The binder covers a largely helical face of a tail assembly chaperone from Ferriphaselus. Aromatic and other nonpolar side chains form a patch there, bordered by lysines, an arginine and a loop that carries both charges. The binder is a 73-residue miniprotein that lays its first and third helices across this surface. All structures here are models, and every verdict on binding is a prediction drawn from them, not a measurement.

Target sequence: MINGKTITLSGREFVAPPVNWATFKQFKVEFAQIQQGTWTPDFDVMGSIILQALQRNYPELTEAELGKLLDIANIGIAFSAVMNASGFEDRAPGEAPAAVSPSTGTN

Starting binder: SIDFAGIYDALEKGPVSIEVMEALINQLRDYLRRAAEEGPEKHDPNDVRFARFLLNVLEEHLANLRAEAAAAQ

Folding the sequences together gives this model.
């Protein structure tokens, strides 16, 4: 089992590993758009990336099976967990306050 | 402060060799080291996150390329 982020999809727990080279190559344009802030979220792309990451730990998981577990409420969280597991995450929780500056009004 | 377009261009040119992977990984490591030393206000957080992302992907691929090269000998 590859280390990663634990996610729960429709009551089932998974360990979501990092994106690998094959998945990176397939979606390199989308990953560049994510970095640039120009990506329009696409459920088919998110679902494919989630499936390919999970299949690294759960090779028996099918697209159809995952499609039953994902929904509008959880797909964004699952995708973020895969990206976080891949190193695309905010600062470590102990290093700096997360996203506080705009809400605190910089006094 | 880091040229992701240049990294992408290098990854698209021909077969991606161990040498190319090592050079790109060193570039990403150097950037992440400078970002940690200079602090978050000097660097776009999205660039730092994406550099970590690319580093993880490339390091694993390099390990696979090295394993394949060892097995072929």
């Amino acid at each position: 089992m590859i280390n990663g982020k634990t996610i729960t999809l429709s009551g089932r727990e998974f360990v979501a590993p990092p994106v690998n080279w094959a998945t990176f190559k397939q979606f390199k344009v989308e990953f560049a758009q994510i970095q640039q802030g120009t990506w329009t979220p696409d459920f088919d792309v998110m679902g494919s990336i989630i499936l390919q990451a999970l299949q690294r730990n759960y090779p028996e998981l099918t697209e159809a099976e995952l499609g039953k577990l994902l929904d509008i409420a959880n797909i964004g969280i699952a995708f973020s967990a895969v990206m976080n597991a891949s190193g695309f995450e905010d600062r470590a929780p102990g290093e700096a306050p997360a996203a506080v500056s705009p809400s605190t009004g910089t006094n | 402060s880091i040229d992701f377009a240049g990294i992408y261009d290098a990854l698209e040119k021909g077969p991606v060799s161990i040498e190319v992977m090592e050079a790109l990984i060193n570039q990403l490591r150097d950037y992440l080291r400078r970002a940690a030393e200079e602090g978050p206000e000097k660097h776009d957080p999205n660039d730092v996150r994406f550099a970590r992302f690319l580093l993880n992907v490339l390091e694993e691929h390099l390990a696979n390329l090295r394993a394949e090269a060892a097995a072929a000998q």

Each step mutates the working design, the best binder so far, and is compared with it. Residues belong to the binder unless assigned to the target.

## Step 1: Tyr8 and Val57

Tyr8→Phe + Val57→Ile leaves predicted binding about the same, and neither mutation is kept. In helix 1, Phe8 still packs against target Phe24 and Ala32, but without a hydroxyl it cannot hydrogen-bond to the target backbone. In helix 3, the larger Ile57 adds a contact with target Val19, which may offset that loss.

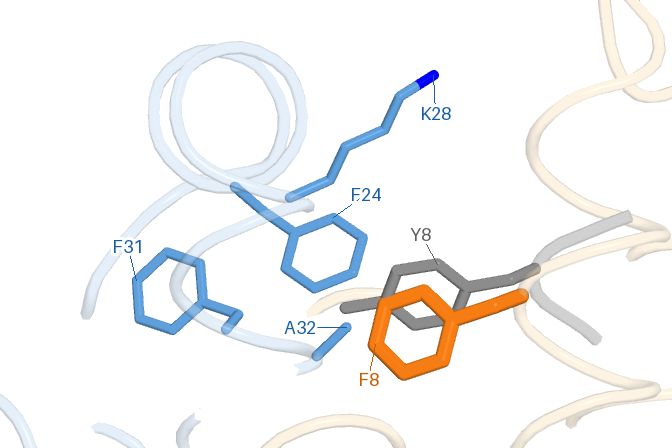
Tyr8→Phe beside target Phe24, Lys28, Phe31 and Ala32, with the old side chain gray, the new one orange and target residues blue. These views use one predicted model apiece and draw its polar contacts as dashes; the description keeps to bonds found in a majority of the models.

## Step 2: Pro15 and Asp44

Pro15→Gly + Asp44→Pro outperforms in silico and becomes the working design. Both sites lie in loops with no steady hold on the target, so contacts do not explain the gain. Glycine frees a backbone and proline restrains it, which could help the helices settle.

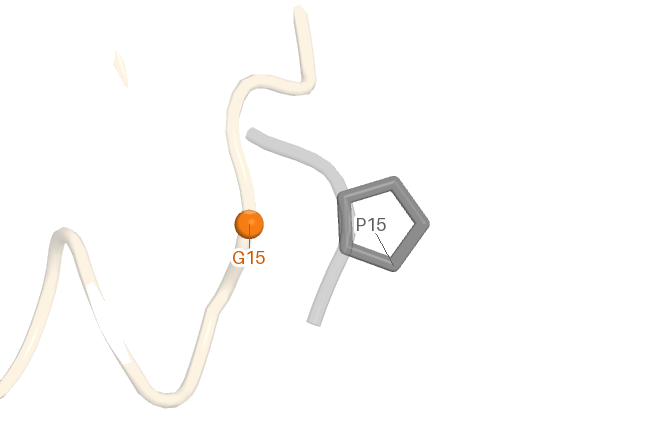
Pro15→Gly, with the old binder laid onto the new pose and no target residue near enough to draw.

## Step 3: Glu12 and Lys42

With Glu12→Asp + Lys42→Ala, the modelled interface holds level and the working design stands. Aspartate is shorter than glutamate but preserves the salt bridge from helix 1 to target Lys28. Loop position 42 makes no lasting contact in either form.

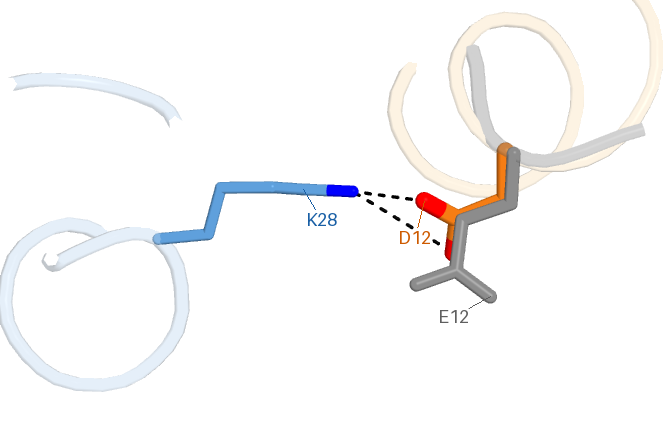
Glu12→Asp next to target Lys28.

## Step 4: Arg52 and Glu60

Arg52→Ser + Glu60→Arg is predicted to bind far worse and is discarded. In helix 3, Arg52 rests against target Gly87 and Glu60 forms a salt bridge with target Arg56. The variant has no reliable docked model, but replacing that charge pair with two arginines plausibly causes repulsion.

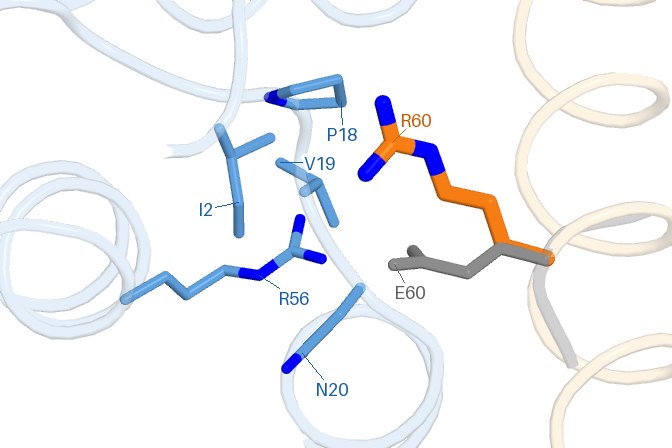
Glu60→Arg, overlaid on the earlier pose, near target Ile2, Pro18, Val19, Asn20 and Arg56.

## Step 5: Val16 and Glu60

Predicted binding is far weaker for Val16→Met + Glu60→Gln, which is also dropped. The model cannot place this binder with confidence. Loop residue Val16 had packed on target Trp21, so methionine may contribute. However, glutamine keeps glutamate's shape without its charge, and together with step 4 this suggests that the bridge to target Arg56 matters.

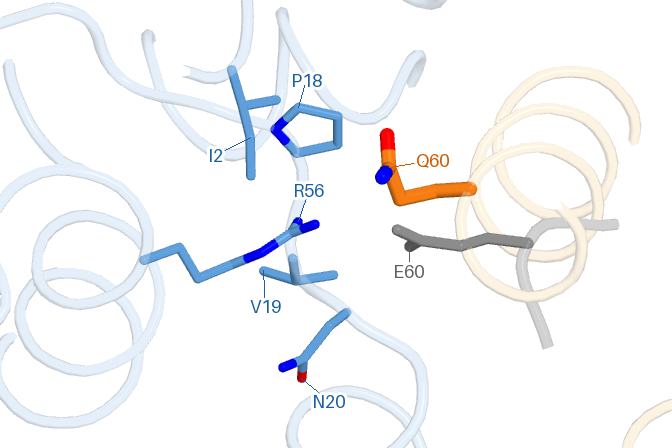
Glu60→Gln near target Ile2, Pro18, Val19, Asn20 and Arg56.

## Step 6: Val16 and Ile25

The modelled interface improves with Val16→Glu + Ile25→Val, and both are carried forward. Glu16 trades nonpolar packing for a hydrogen bond to target Trp21 and a salt bridge to target Lys25, although Met21 loses touch with that tryptophan. The new polar pairings are a likely explanation, but an indirect effect from position 25, out of contact in helix 2, cannot be excluded.

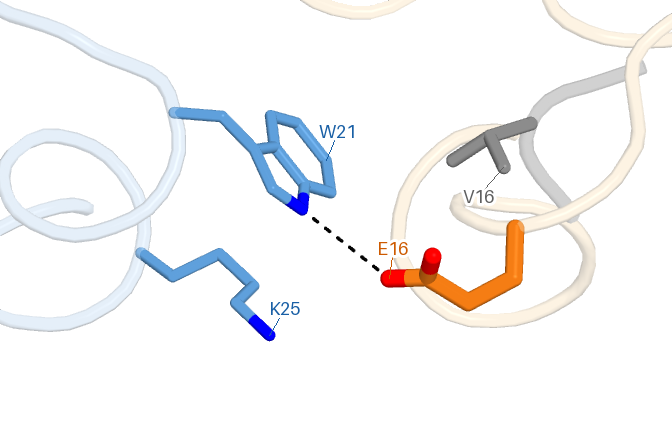
Val16→Glu beside target Trp21 and Lys25.

## Step 7: Phe53 and Leu58

Phe53→Val + Leu58→Phe underperforms by a wide margin in silico and is set aside. From helix 3, Phe53 fills a hollow lined by target Val19, Phe24, Phe31, Met83, Ser86 and Phe88. Valine reaches only target Gly87 and Phe88, probably leaving the hollow underfilled. Phe58 adds target Phe24 to its contact with target Trp21, but Phe4, Tyr8 and Arg52 all lose interactions.

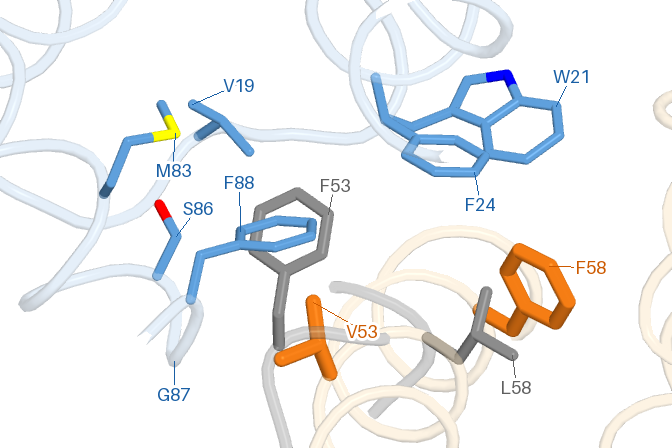
Phe53→Val + Leu58→Phe among target Val19, Trp21, Phe24, Met83, Ser86, Gly87 and Phe88.

## Step 8: Tyr8 and Arg52

Tyr8→Asn + Arg52→Gln makes predicted binding much weaker, so the working design stays. Gln52 retains the contact with target Gly87, whereas Asn8 gives up all of tyrosine's packing and hydrogen bonds. Since phenylalanine was tolerated in step 1, the missing ring is the likelier cause.

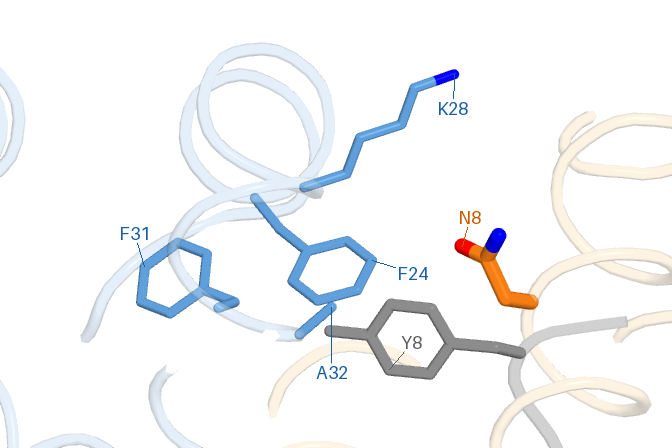
Tyr8→Asn facing target Phe24, Lys28, Phe31 and Ala32.

## Step 9: Ala5 and Tyr31

Ala5→Pro + Tyr31→Asp is predicted to bind better and takes over as the working design. Neither site, in helices 1 and 2 respectively, steadily touches the target, so the contacts offer no direct explanation. Proline can suit the first turn of a helix and might steady the neighboring Phe4.

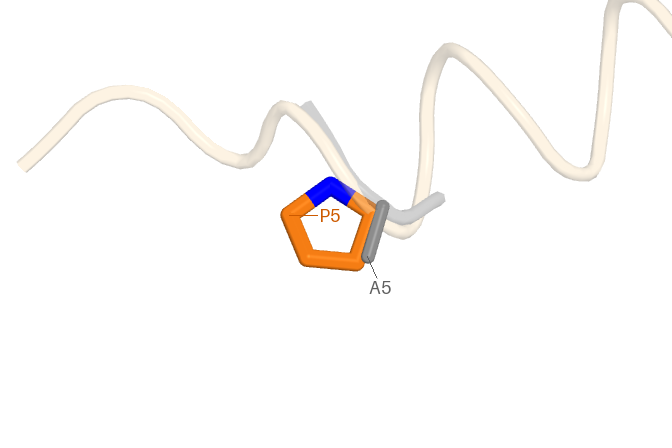
Ala5→Pro, with no target residue close enough to show.

## Step 10: Arg49 and Arg52

Arg49→Ala + Arg52→Trp performs about equally in silico and is not adopted. Ala49 in helix 3 loses the salt bridge to target Asp90. Arg52, which by now hydrogen-bonds to the backbone of target Glu89, gives way to a ring that packs on target Arg91, Glu95, Ala96 and Pro97. Arg29 also engages this stretch, while Tyr8 shifts from target Phe24 and Lys28 toward target Gln35. Gains and losses appear to balance.

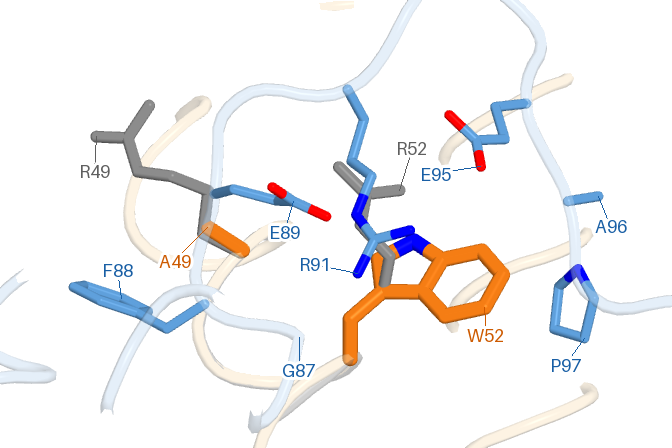
Arg49→Ala + Arg52→Trp, with the old binder laid onto the new pose, near target Gly87, Phe88, Glu89, Arg91, Glu95, Ala96 and Pro97.

## Step 11: Asn56 and His61

The modelled interface deteriorates with Asn56→Ser + His61→Trp, and the pair is rejected. Both helix 3 residues keep their packing but lose a hydrogen bond, position 56 to the backbone of target Ser86 and position 61 to target Trp21. Tyr8 also lets go of target Phe24 and Lys28, perhaps because the bulky tryptophan shifts the binder.

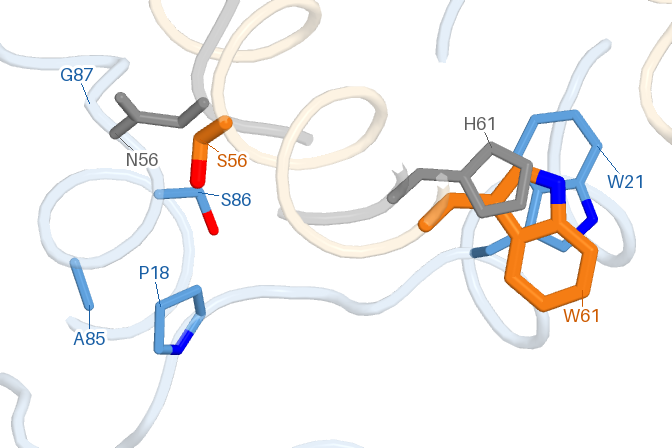
Asn56→Ser + His61→Trp near target Pro18, Trp21, Ala85, Ser86 and Gly87.

## Step 12: Leu54 and Asn56

Leu54→Phe + Asn56→Asp is predicted to bind much worse and goes no further. No dependable pose emerges, so the cause is uncertain. A ring at helix 3 position 54 may crowd target Phe24, where leucine fitted. Aspartate, lacking asparagine's hydrogen-bond donor, may also set a poorly tolerated charge against the backbone of target Ser86.

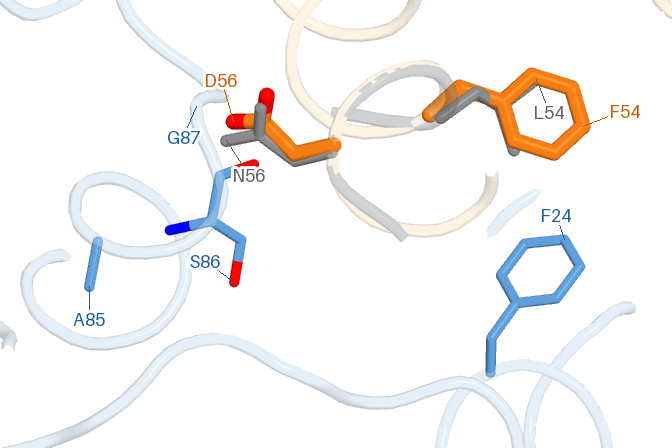
Leu54→Phe + Asn56→Asp, overlaid on the earlier pose, near target Phe24, Ala85, Ser86 and Gly87.

## Step 13: Tyr8 and Asp47

Tyr8→Phe + Asp47→Ser underperforms in silico and is not retained. Phe8 keeps its packing but again forfeits the backbone hydrogen bonds, while Ser47 in helix 3 loses the hydrogen bond to target Gln35. Step 1 points toward Ser47 as the costlier change, unless Ile57 was compensating for Phe8 there.

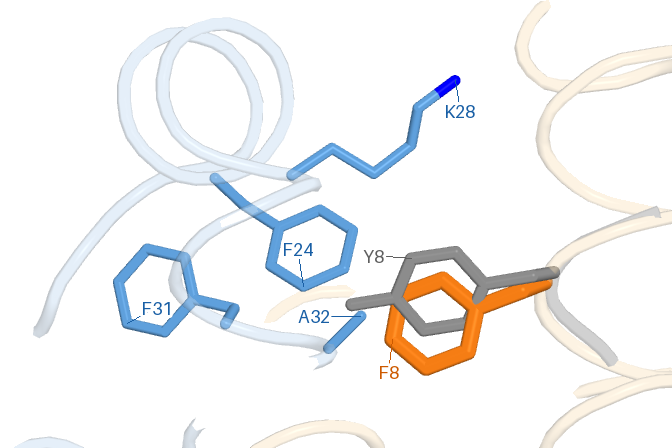
Tyr8→Phe against target Phe24, Lys28, Phe31 and Ala32.

## Step 14: Asp31 and Asn56

Predicted binding is essentially unchanged by Asp31→Tyr + Asn56→Ser, and the working design remains. Position 31 stays out of contact, and Ser56 packs on target Ser86 without the hydrogen bond. Unless the two effects cancel, this implicates Trp61 in the decline of step 11 and Pro5 in the gain of step 9.

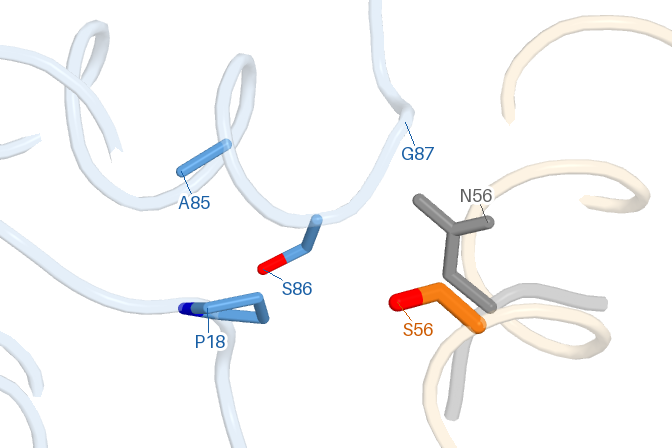
Asn56→Ser near target Pro18, Ala85, Ser86 and Gly87.

## Step 15: Phe4 and Glu12

For Phe4→Leu + Glu12→Asp, the modelled interface deteriorates sharply, and neither is kept. Asp12 still pairs with target Lys28, as it did without penalty in step 3, which casts suspicion on Leu4. Leucine still touches target Gln35 from helix 1, but Asn46 loses its hydrogen bond to the backbone of target Ile34. The flat ring may help hold this end of the interface together.

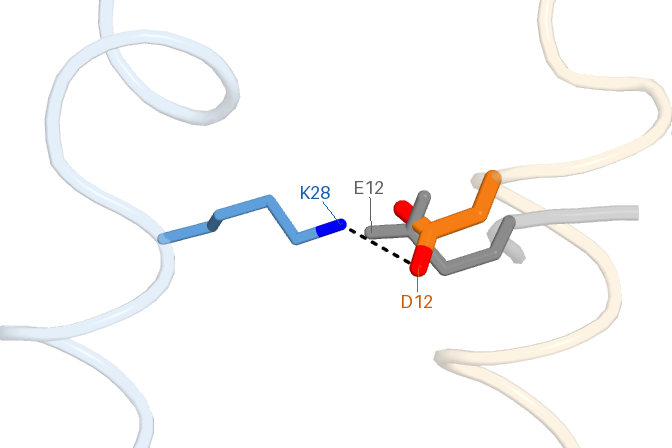
Glu12→Asp beside target Lys28.

## Step 16: Glu12 and Phe50

Glu12→Pro + Phe50→Arg gives far weaker predicted binding and is abandoned. Pro12 merely grazes target Lys28 and may distort helix 1. Arg50 in helix 3 keeps contact with target Gln35 but loses target Phe31 and Phe88, nonpolar partners ill suited to a charge. Phe4 disengages, Tyr8 swaps its backbone hydrogen bonds for one to target Gln35, and Arg49 comes close to the like-charged target Arg91.

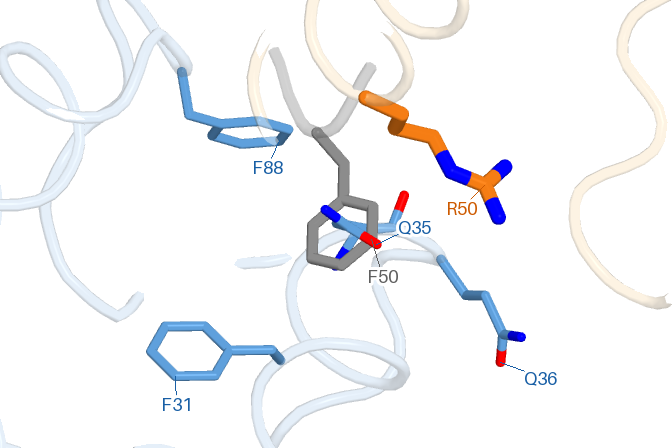
Phe50→Arg among target Phe31, Gln35, Gln36 and Phe88.

## Step 17: Leu11 and Phe53

Leu11→Ile + Phe53→Asn fares far worse in silico and leaves the working design in place. The model finds no convincing arrangement for the complex. Branching near the backbone could disturb how helix 1 position 11 packs on target Trp21 and Phe24. More probably, small polar asparagine cannot fill the hollow that Phe53 occupies, echoing valine in step 7.

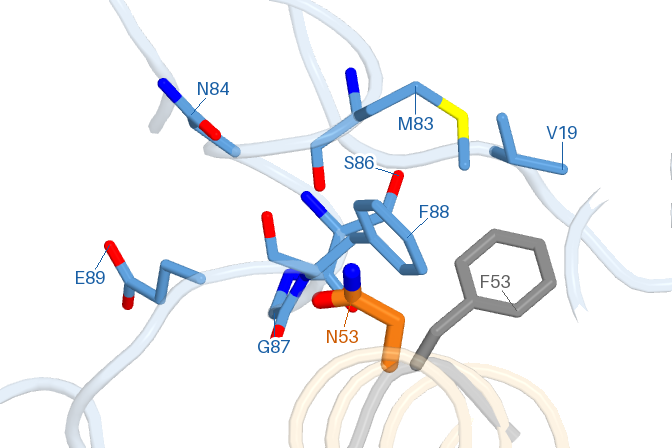
Phe53→Asn, overlaid on the earlier pose, near target Val19, Met83, Asn84, Ser86, Gly87, Phe88 and Glu89.

## The final design

The best design is the one from step 9, carrying Ala5→Pro + Pro15→Gly + Val16→Glu + Ile25→Val + Tyr31→Asp + Asp44→Pro. It is predicted to bind far better than the starting binder, and its interface is modelled with confidence. Of these mutations, only Glu16 steadily contacts the target.

Final binder: SIDFPGIYDALEKGGESIEVMEALVNQLRDDLRRAAEEGPEKHPPNDVRFARFLLNVLEEHLANLRAEAAAAQ

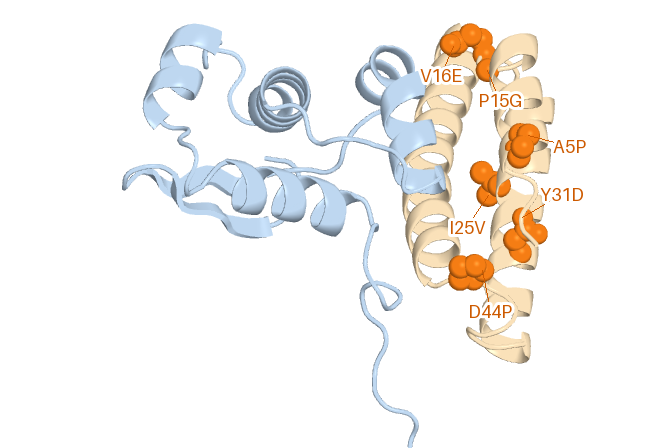
The final complex, with the target pale blue, the binder pale orange and side chains that differ from the start as orange spheres.

## What this target wants

Because mutations came in pairs, preferences at single positions are inferences. The predictions favor an aromatic core, with Phe53 in the nonpolar hollow, Phe50 against target Phe31 and Phe88, Tyr8 across target Phe24, Lys28 and Ala32, and Phe4 on target Gln35. Aliphatic side chains at 11, 54, 57 and 58 complete the cover over target Trp21 and Phe24.

Around this core, the models favor acids at 12, 16 and 60, facing target Lys28, Lys25 and Arg56 respectively. They also favor hydrogen bonds from Asn46 and Asp47 around target Gln35, and from His61 to target Trp21. Positions 49 and 52 show some latitude, position 56 appears to accept serine, and changes outside the interface can help.

The predictions argue against replacing the core rings with smaller or charged side chains, removing the acid at 60, or putting proline at 12. Larger rings at 54, 58 and 61 also warrant caution, since each appears only in a variant predicted to bind worse.